# Mutations in a minibinder designed against aspartate 1-decarboxylase

Target, aspartate 1-decarboxylase: MKTFISGKIHRICVTEAELDYIGSVTIDAEIMAEANIEPYERVDVANVTNGERFTTYALPGKKGVFALNGGAARLGRPGDICIVMAYQLAESFPGAPALIIGENNEIVERLHYPLTEPRPIDGPGIDVTVQ

Starting binder: HEEEEEELEELLSPEDRRYIRRIVRYLARRRSIGRLFAFIMAVLVEQYGMPPRKAWELVAAFIREYEEGDDDEEEEEEEEQ

Predicted starting complex, target first:
Amino acid sequence: MKTFISGKIHRICVTEAELDYIGSVTIDAEIMAEANIEPYERVDVANVTNGERFTTYALPGKKGVFALNGGAARLGRPGDICIVMAYQLAESFPGAPALIIGENNEIVERLHYPLTEPRPIDGPGIDVTVQ
Amino acid sequence: HEEEEEELEELLSPEDRRYIRRIVRYLARRRSIGRLFAFIMAVLVEQYGMPPRKAWELVAAFIREYEEGDDDEEEEEEEEQ
């Protein structure tokens, strides 16, 4: 059994930092669901803007939100850009969704690792030979 | 029954209701009903601040709406799966 990524949210922007809340991160529920992250699941957060990295749990929230709550609020500020990652145990990599986030914390691209999955010439649902 | 569902729907803005419906559709295709229920409960209670009893009723209403809304007859939502 090895630890692999199970979901990734790339470049999500911090919208709130609330020291007085119970510690967690709150993530737009649609983004969280599409990244295969469940409520209370352990996540690692890498703050690209300031270099901080920390572990916490995730709660789903309102559209567009990425909030740092409690102790996490000291590790970032509104406007910071982060990567959120969750992990799974498996004998071999089973694949994982990865989301590219753009302005207003909208999903602008939906990837699935590994990126080398084949694609059929004729059908969008049968990509077996591309890359 | 309708009055209760209508009053519960008024607890969220039209935009928030559409947002929740999208999440329900996405998760219902990928998760068990119990996990879907728990996810949406967490949204309503933790982010929207709803009392758990009202949140429970609203989640149940969203799920019933999804199950009754259609056979997903090729409806537009399936178009870009």

All structures and binding effects described here were computed, and only experiments could confirm them.

## Candidate 1: Y19K/A42Y

Binder Tyr19, on helix 2, hydrogen-bonded to target Asp28 and the backbone of Ala29, Glu30 and Gly61, and lay against Ala29, Glu30, Lys62 and Lys63. Binder Ala42, on helix 3, touched target Pro39 and Pro60. Replacing them with lysine and tyrosine gave a much poorer predicted binder than the starting design, which remained the incumbent. No reliable binding mode emerged. Loss of the Tyr19 network or crowding at position 42 could have been responsible.

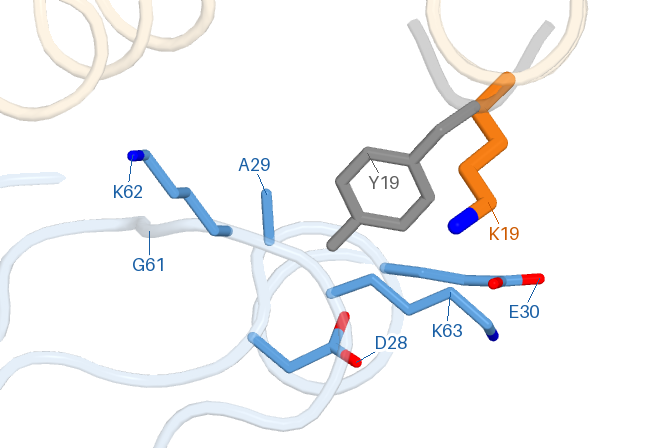
Y19K laid onto the earlier pose near target Asp28–Glu30 and Gly61–Lys63, with the old side chain gray, the new one orange and target residues blue. Each close-up shows one of several predicted models, with close polar atoms joined by dashes; a bond that most other predictions lack is treated as absent in the text.

## Candidate 2: Y26H

Binder Tyr26, on helix 2, rested on Ala33 and Glu34 of a target helix. With histidine there, predicted affinity decreased, and the mutation was dropped. His26 reached only Glu34, and binder Tyr19 lost contact with target Lys62. The smaller, more polar ring probably covered Ala33 less well in this setting.

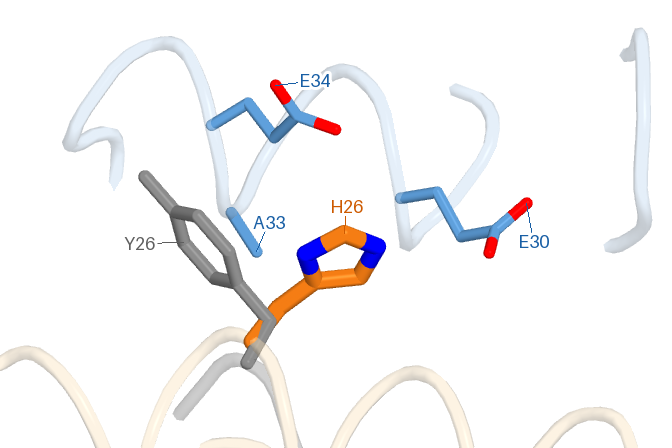
Y26H beside target Glu30, Ala33 and Glu34.

## Candidate 3: Y19D/Y26E

Acidic residues replaced binder Tyr19, the hydrogen-bonding partner of target Asp28, and binder Tyr26, which covered target Ala33 and Glu34. The modelled interface deteriorated sharply, and neither mutation was kept. The binder could not be placed with confidence. Removing aromatic surface while bringing negative charge toward target Asp28, Glu30 and Glu34 was a plausible cause, although the mutations' separate effects were unresolved.

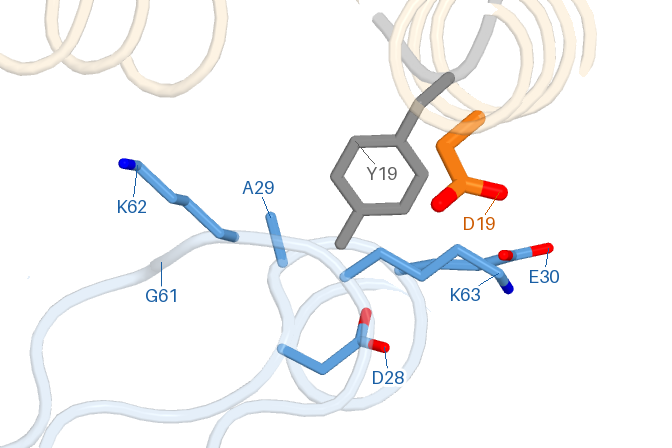
Y19D superimposed on the earlier pose, with target Asp28–Glu30 and Gly61–Lys63.

## Candidate 4: Y48R

Binder Tyr48, on helix 3, lay against Lys62 in a target loop. Arginine was predicted to weaken binding greatly and was rejected. The complex had no dependable geometry. An aromatic ring can accommodate a lysine's hydrocarbon chain and positive charge, whereas arginine may have repelled it.

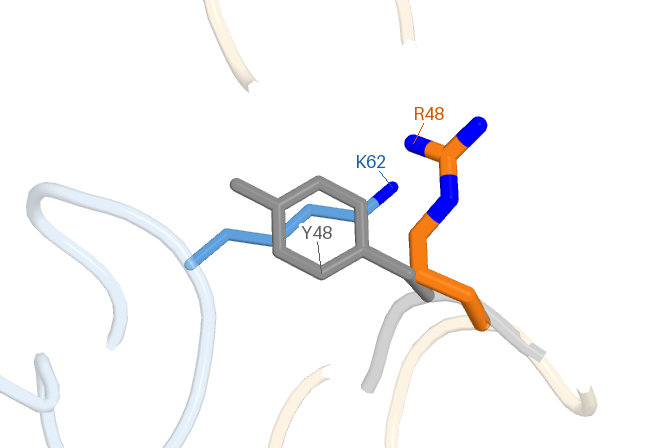
Y48R laid onto the earlier pose beside target Lys62.

## Candidate 5: Y19A

Alanine replaced binder Tyr19, which bridged the target's Asp28–Glu30 and Gly61–Lys63 segments. This candidate was a poorer predicted binder, so the starting design stood. Its placement on the target was uncertain. A methyl group offers neither the reach nor the hydroxyl of tyrosine, and the interface at this stage apparently relied on them.

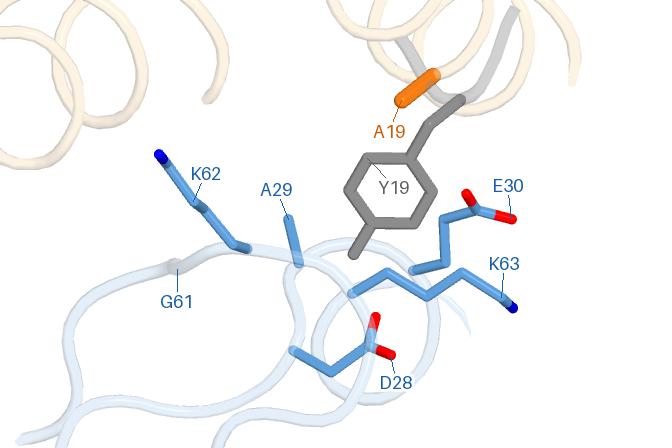
Y19A with target Asp28–Glu30 and Gly61–Lys63.

## Candidate 6: E46H

Binder Glu46, on helix 3, hydrogen-bonded to target Tyr40 and touched Leu59, both in strands. Histidine increased predicted affinity, and this candidate became the incumbent. His46 preserved both interactions and also lay against Tyr40. A largely neutral ring that can still hydrogen-bond probably suited this aromatic and aliphatic patch better than a carboxylate.

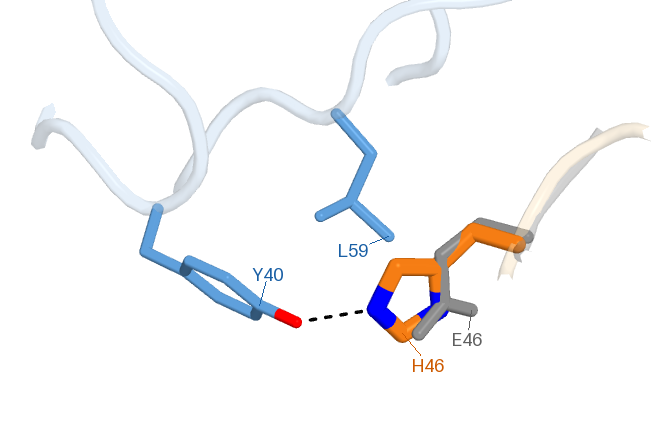
E46H next to target Tyr40 and Leu59.

## Candidate 7: I23T

Binder Ile23, on helix 2, contacted target Ala29 and Glu30. After its replacement by threonine, predicted affinity fell steeply, and the E46H incumbent was retained. Thr23 only grazed those residues. Binder Arg31 also lost a hydrogen bond to target Asn36, and binder His46 no longer rested on target Tyr40. The shorter, polar side chain may have left a gap near Ala29 that nothing else filled.

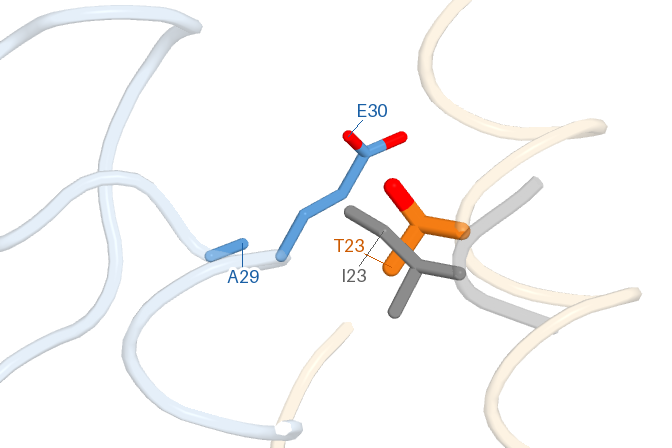
I23T facing target Ala29 and Glu30.

## Candidate 8: E68A

Binder Glu68, on helix 4, had no persistent contact with the target. Alanine left predicted affinity essentially unchanged and was not adopted. It made no lasting contact either, consistent with a position outside the interface.

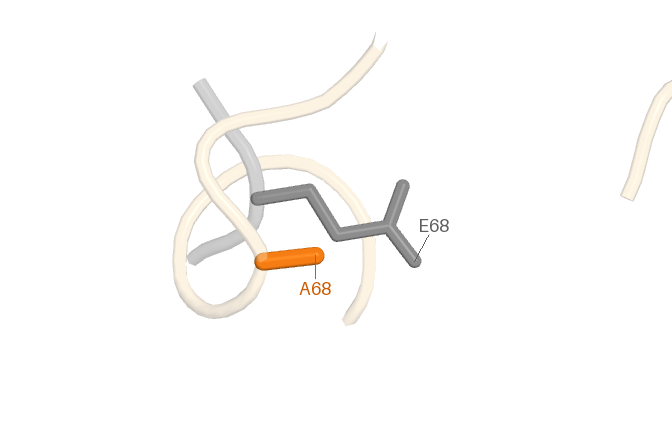
E68A, with no target residue close enough to be drawn.

## Candidate 9: D72A

Binder Asp72, on helix 5, likewise lacked a steady target partner. The alanine candidate was a comparable predicted binder, and the incumbent stayed. Ala72 also remained clear of the target, suggesting that this charge contributed little.

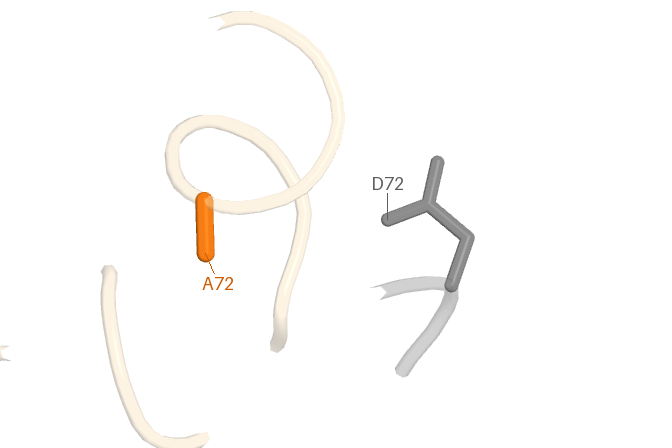
D72A with the old binder laid onto the new pose and no target residue near enough to show.

## Candidate 10: Y19S

In the E46H incumbent, binder Tyr19 hydrogen-bonded to target Asp28 and the backbone of Ala29 and Glu30, and also touched Lys62 and Lys63. Serine was predicted to weaken binding substantially and was discarded. Ser19 made only marginal contact with target Glu30. Its hydroxyl was probably too close to the backbone to reach the tyrosine's partners, a loss this version of the binder could not absorb.

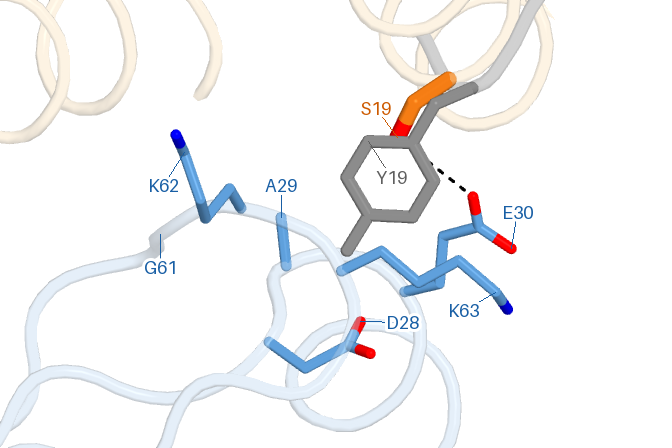
Y19S near target Asp28–Glu30 and Gly61–Lys63.

## Candidate 11: A42V

Binder Ala42 sat against target Pro39 and Pro60. With valine, the modelled interface deteriorated, and the incumbent was unchanged. Val42 touched target Leu59 and Pro60 but not Pro39, and binder His46 lost its interactions with target Tyr40 and Leu59. New contacts from binder Tyr19 to target Asp28, and a backbone hydrogen bond between binder Gln47 and target Lys62, did not compensate. The branched side chain may have shifted helix 3 in this background.

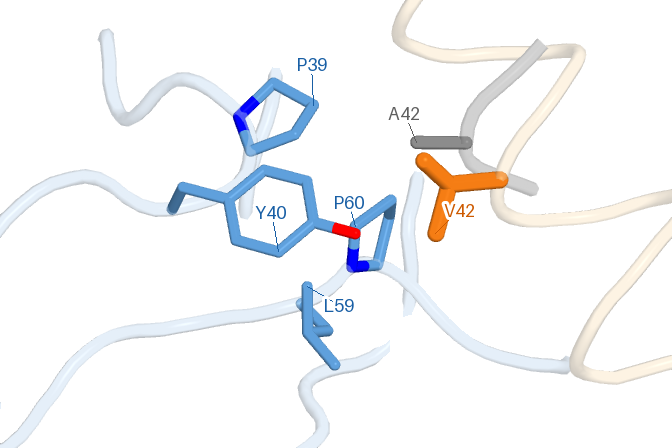
A42V among target Pro39, Tyr40, Leu59 and Pro60.

## Candidate 12: I23T/V43L

Threonine replaced binder Ile23, which touched target Ala29 and Glu30, and leucine replaced binder Val43, which touched target Pro60 from helix 3. The pair gave a better predicted binder and joined E46H in the new incumbent.

Thr23 contacted target Ala29, while Leu43 spanned Ala29, Pro60 and Gly61. Binder Tyr19 traded its hydrogen bond to the target's Glu30 backbone for one to the Lys63 backbone, and binder His46 lay less closely against target Tyr40. Because I23T alone had been strongly unfavorable in the same background, V43L accounted for the reversal, probably by filling space near Ala29 from the neighboring helix. Leucine was not tested without Thr23.

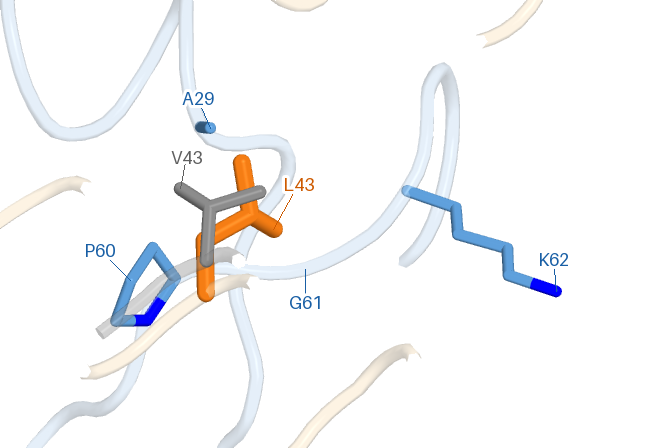
V43L with target Ala29, Pro60, Gly61 and Lys62.

## Candidate 13: F39A

Binder Phe39, on helix 3, contacted target Ala29, Met32, Ala33, Pro39 and Pro60. Truncation to alanine caused a large decrease in predicted affinity and was rejected. No credible bound arrangement remained. The phenyl ring probably served as the central hydrophobic anchor, covering a patch that a methyl group could not.

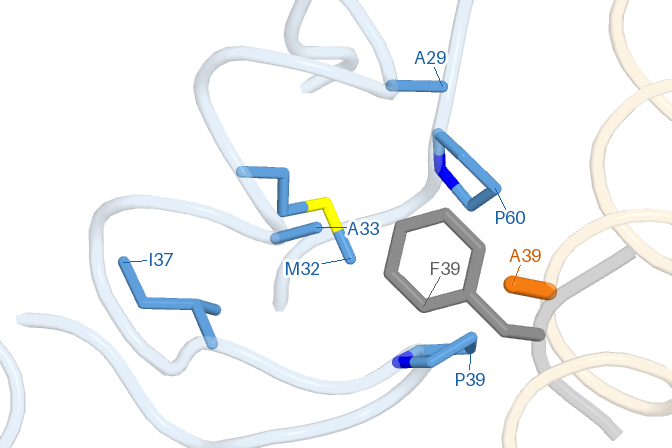
F39A amid target Ala29, Met32, Ala33, Ile37, Pro39 and Pro60.

## Candidate 14: Q47G

Binder Gln47, on helix 3, lay against target Gly61 and Lys62. The modelled interface improved with glycine, and Q47G was carried forward into the incumbent. Gly47 only brushed target Pro60, Gly61 and Lys62, so the contacts did not explain the gain. Relief of crowding, or greater backbone freedom, was one possibility.

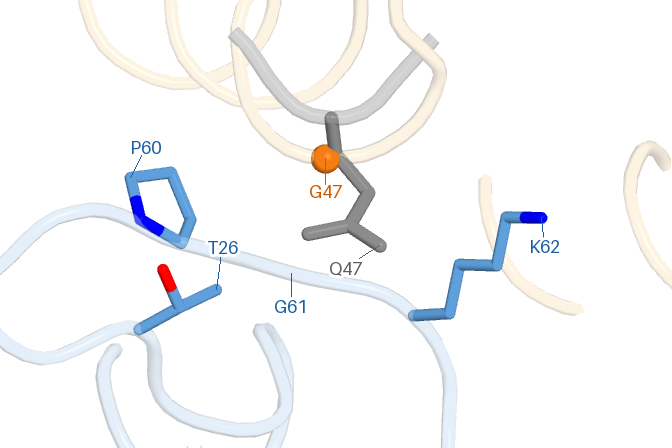
Q47G near target Thr26, Pro60, Gly61 and Lys62.

## Candidate 15: Y26H/A42V

Histidine replaced binder Tyr26, over target Ala33 and Glu34, and valine replaced binder Ala42, against target Pro39 and Pro60. Predicted affinity held about level, and the pair was not adopted.

His26 touched and hydrogen-bonded to target Glu30 and Glu34, and Val42 kept both proline contacts. Binder Thr23 gained contact with target Ala29, while binder His46 hydrogen-bonded to target Thr26 instead of Tyr40. Each mutation had been unfavorable alone in an earlier binder. The new polar contacts or the intervening mutations may have offset those costs.

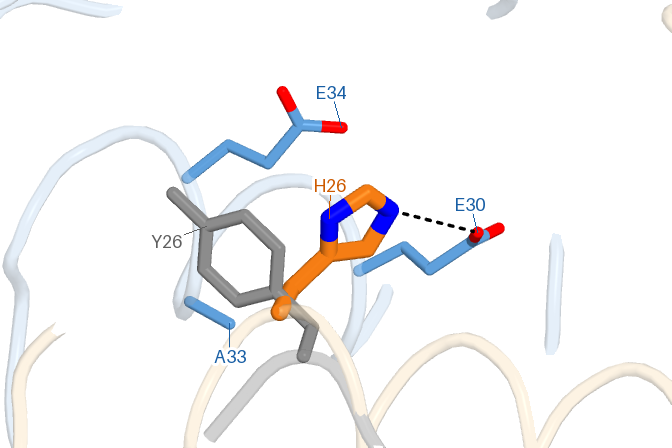
Y26H with target Glu30, Ala33 and Glu34.

## Candidate 16: Y19S/E78D

Serine replaced binder Tyr19, which still linked the target's Asp28–Glu30 and Gly61–Lys63 segments, and aspartate replaced binder Glu78, on helix 5 without a steady target contact. The result was a similar predicted binder, and the incumbent remained. Ser19 hydrogen-bonded to target Glu30, and Asp78 made no lasting contact. The contrast with candidate 10 suggested that the binder had come to depend less on Tyr19, although a contribution from E78D could not be excluded here.

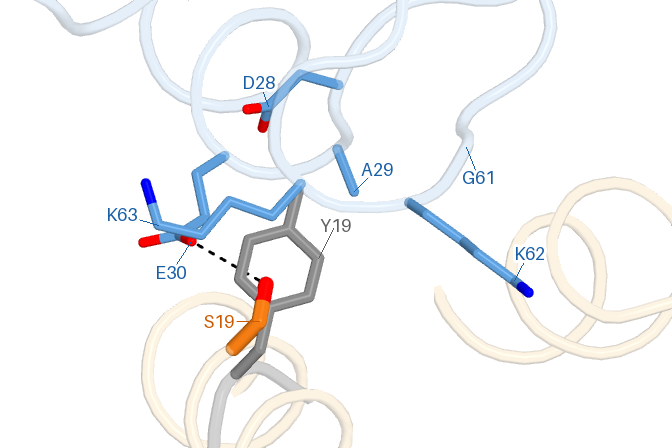
Y19S alongside target Asp28–Glu30 and Gly61–Lys63.

## Candidate 17: Y48F

Binder Tyr48, which rested on target Lys62, was changed to phenylalanine. This was predicted to have little effect on binding and was not retained. Phe48 preserved the contact. Together with the arginine result, this suggested that the ring mattered more than the hydroxyl.

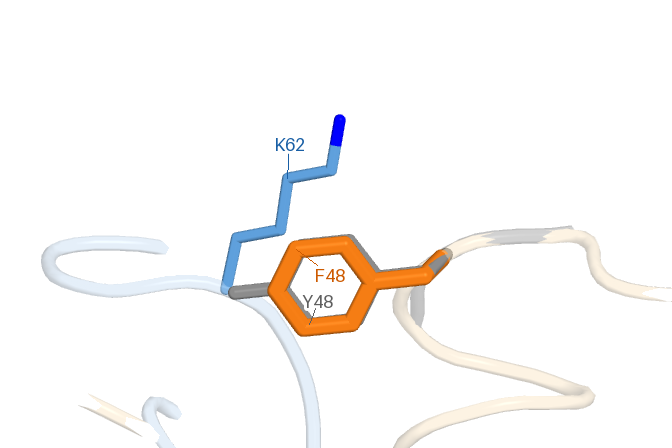
Y48F against target Lys62.

## Candidate 18: R31I/R35K

Binder Arg31, in a loop, and Arg35, on helix 3, both formed salt bridges with target Glu38. With isoleucine and lysine in their places, the modelled interface was about as good, and the incumbent stood. Ile31 had no persistent target contact, but Lys35 lay against Glu38 and maintained the charge pairing. A single cationic partner appeared sufficient.

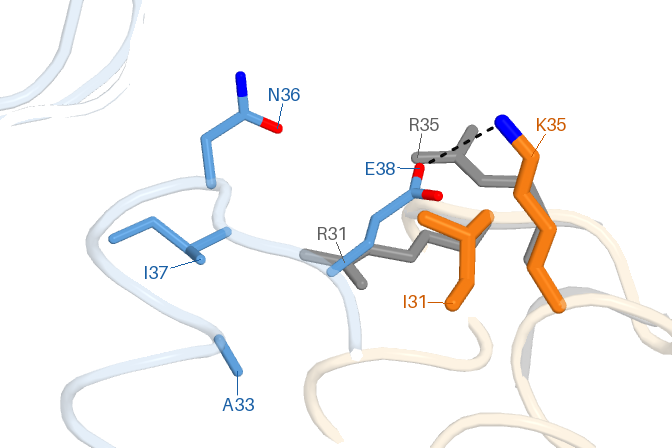
R31I/R35K near target Ala33, Asn36, Ile37 and Glu38.

## Candidate 19: Y19S

Serine alone replaced binder Tyr19, with its hydrogen bonds to target Asp28 and the backbone of Ala29, Glu30 and Gly61. Predicted affinity was about the same, and the incumbent kept its tyrosine. Ser19 again hydrogen-bonded to target Glu30, showing that the tolerance did not require E78D. The I23T, V43L and Q47G mutations acquired since candidate 10 had probably made the interface less reliant on this position.

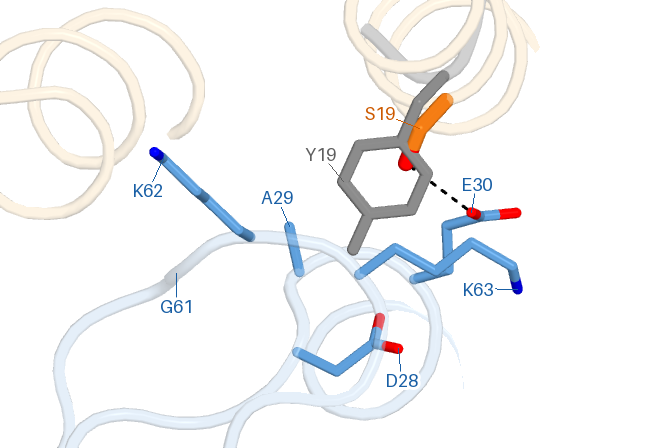
Y19S with target Asp28–Glu30 and Gly61–Lys63.

## The final design and the target's preferences

The best design was candidate 14, carrying I23T/V43L/E46H/Q47G. It was a much better predicted binder than the starting design, and its interface was modelled with confidence.

Final binder: HEEEEEELEELLSPEDRRYIRRTVRYLARRRSIGRLFAFIMALLVHGYGMPPRKAWELVAAFIREYEEGDDDEEEEEEEEQ

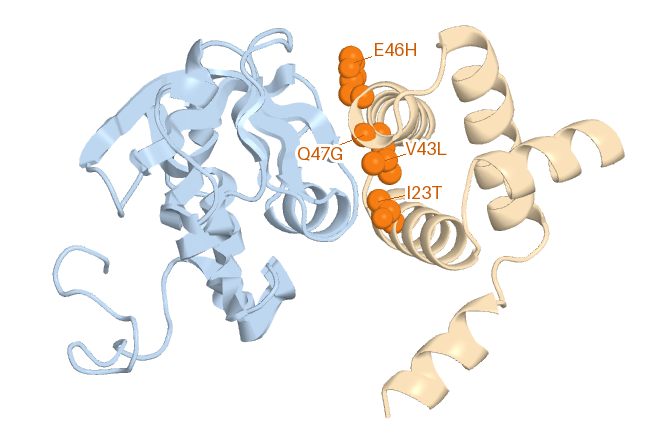
The whole final complex, with the target pale blue, the binder pale orange and side chains that differ from the start as orange spheres.

The predictions favored a hydrophobic center, with binder Phe39 covering target Ala29, Met32, Ala33, Pro39 and Pro60. Beside it, they favored leucine at binder position 43, reaching target Ala29, Pro60 and Gly61. Threonine at binder position 23 was acceptable only with that leucine. Histidine was preferred to glutamate at binder position 46, against target Tyr40 and Leu59, and glycine to glutamine at position 47.

Around this center, the models favored an aromatic ring at binder position 48 for target Lys62, and the position 35 salt bridge to target Glu38 persisted with either arginine or lysine. Binder Tyr19, Tyr26 and Ala42 were the safest choices at their positions: serine at 19, and histidine at 26 paired with valine at 42, were tolerated in the improved binder but brought no predicted gain. Mutations at binder positions 68, 72 and 78, away from the interface, made little apparent difference.

The predictions argued against truncating binder Phe39, placing arginine opposite target Lys62, or shortening binder Ile23 without filling the adjacent space. They also disfavored paired acidic residues at binder positions 19 and 26, facing the target's acidic helix, and lysine at 19 combined with a bulky tyrosine at 42.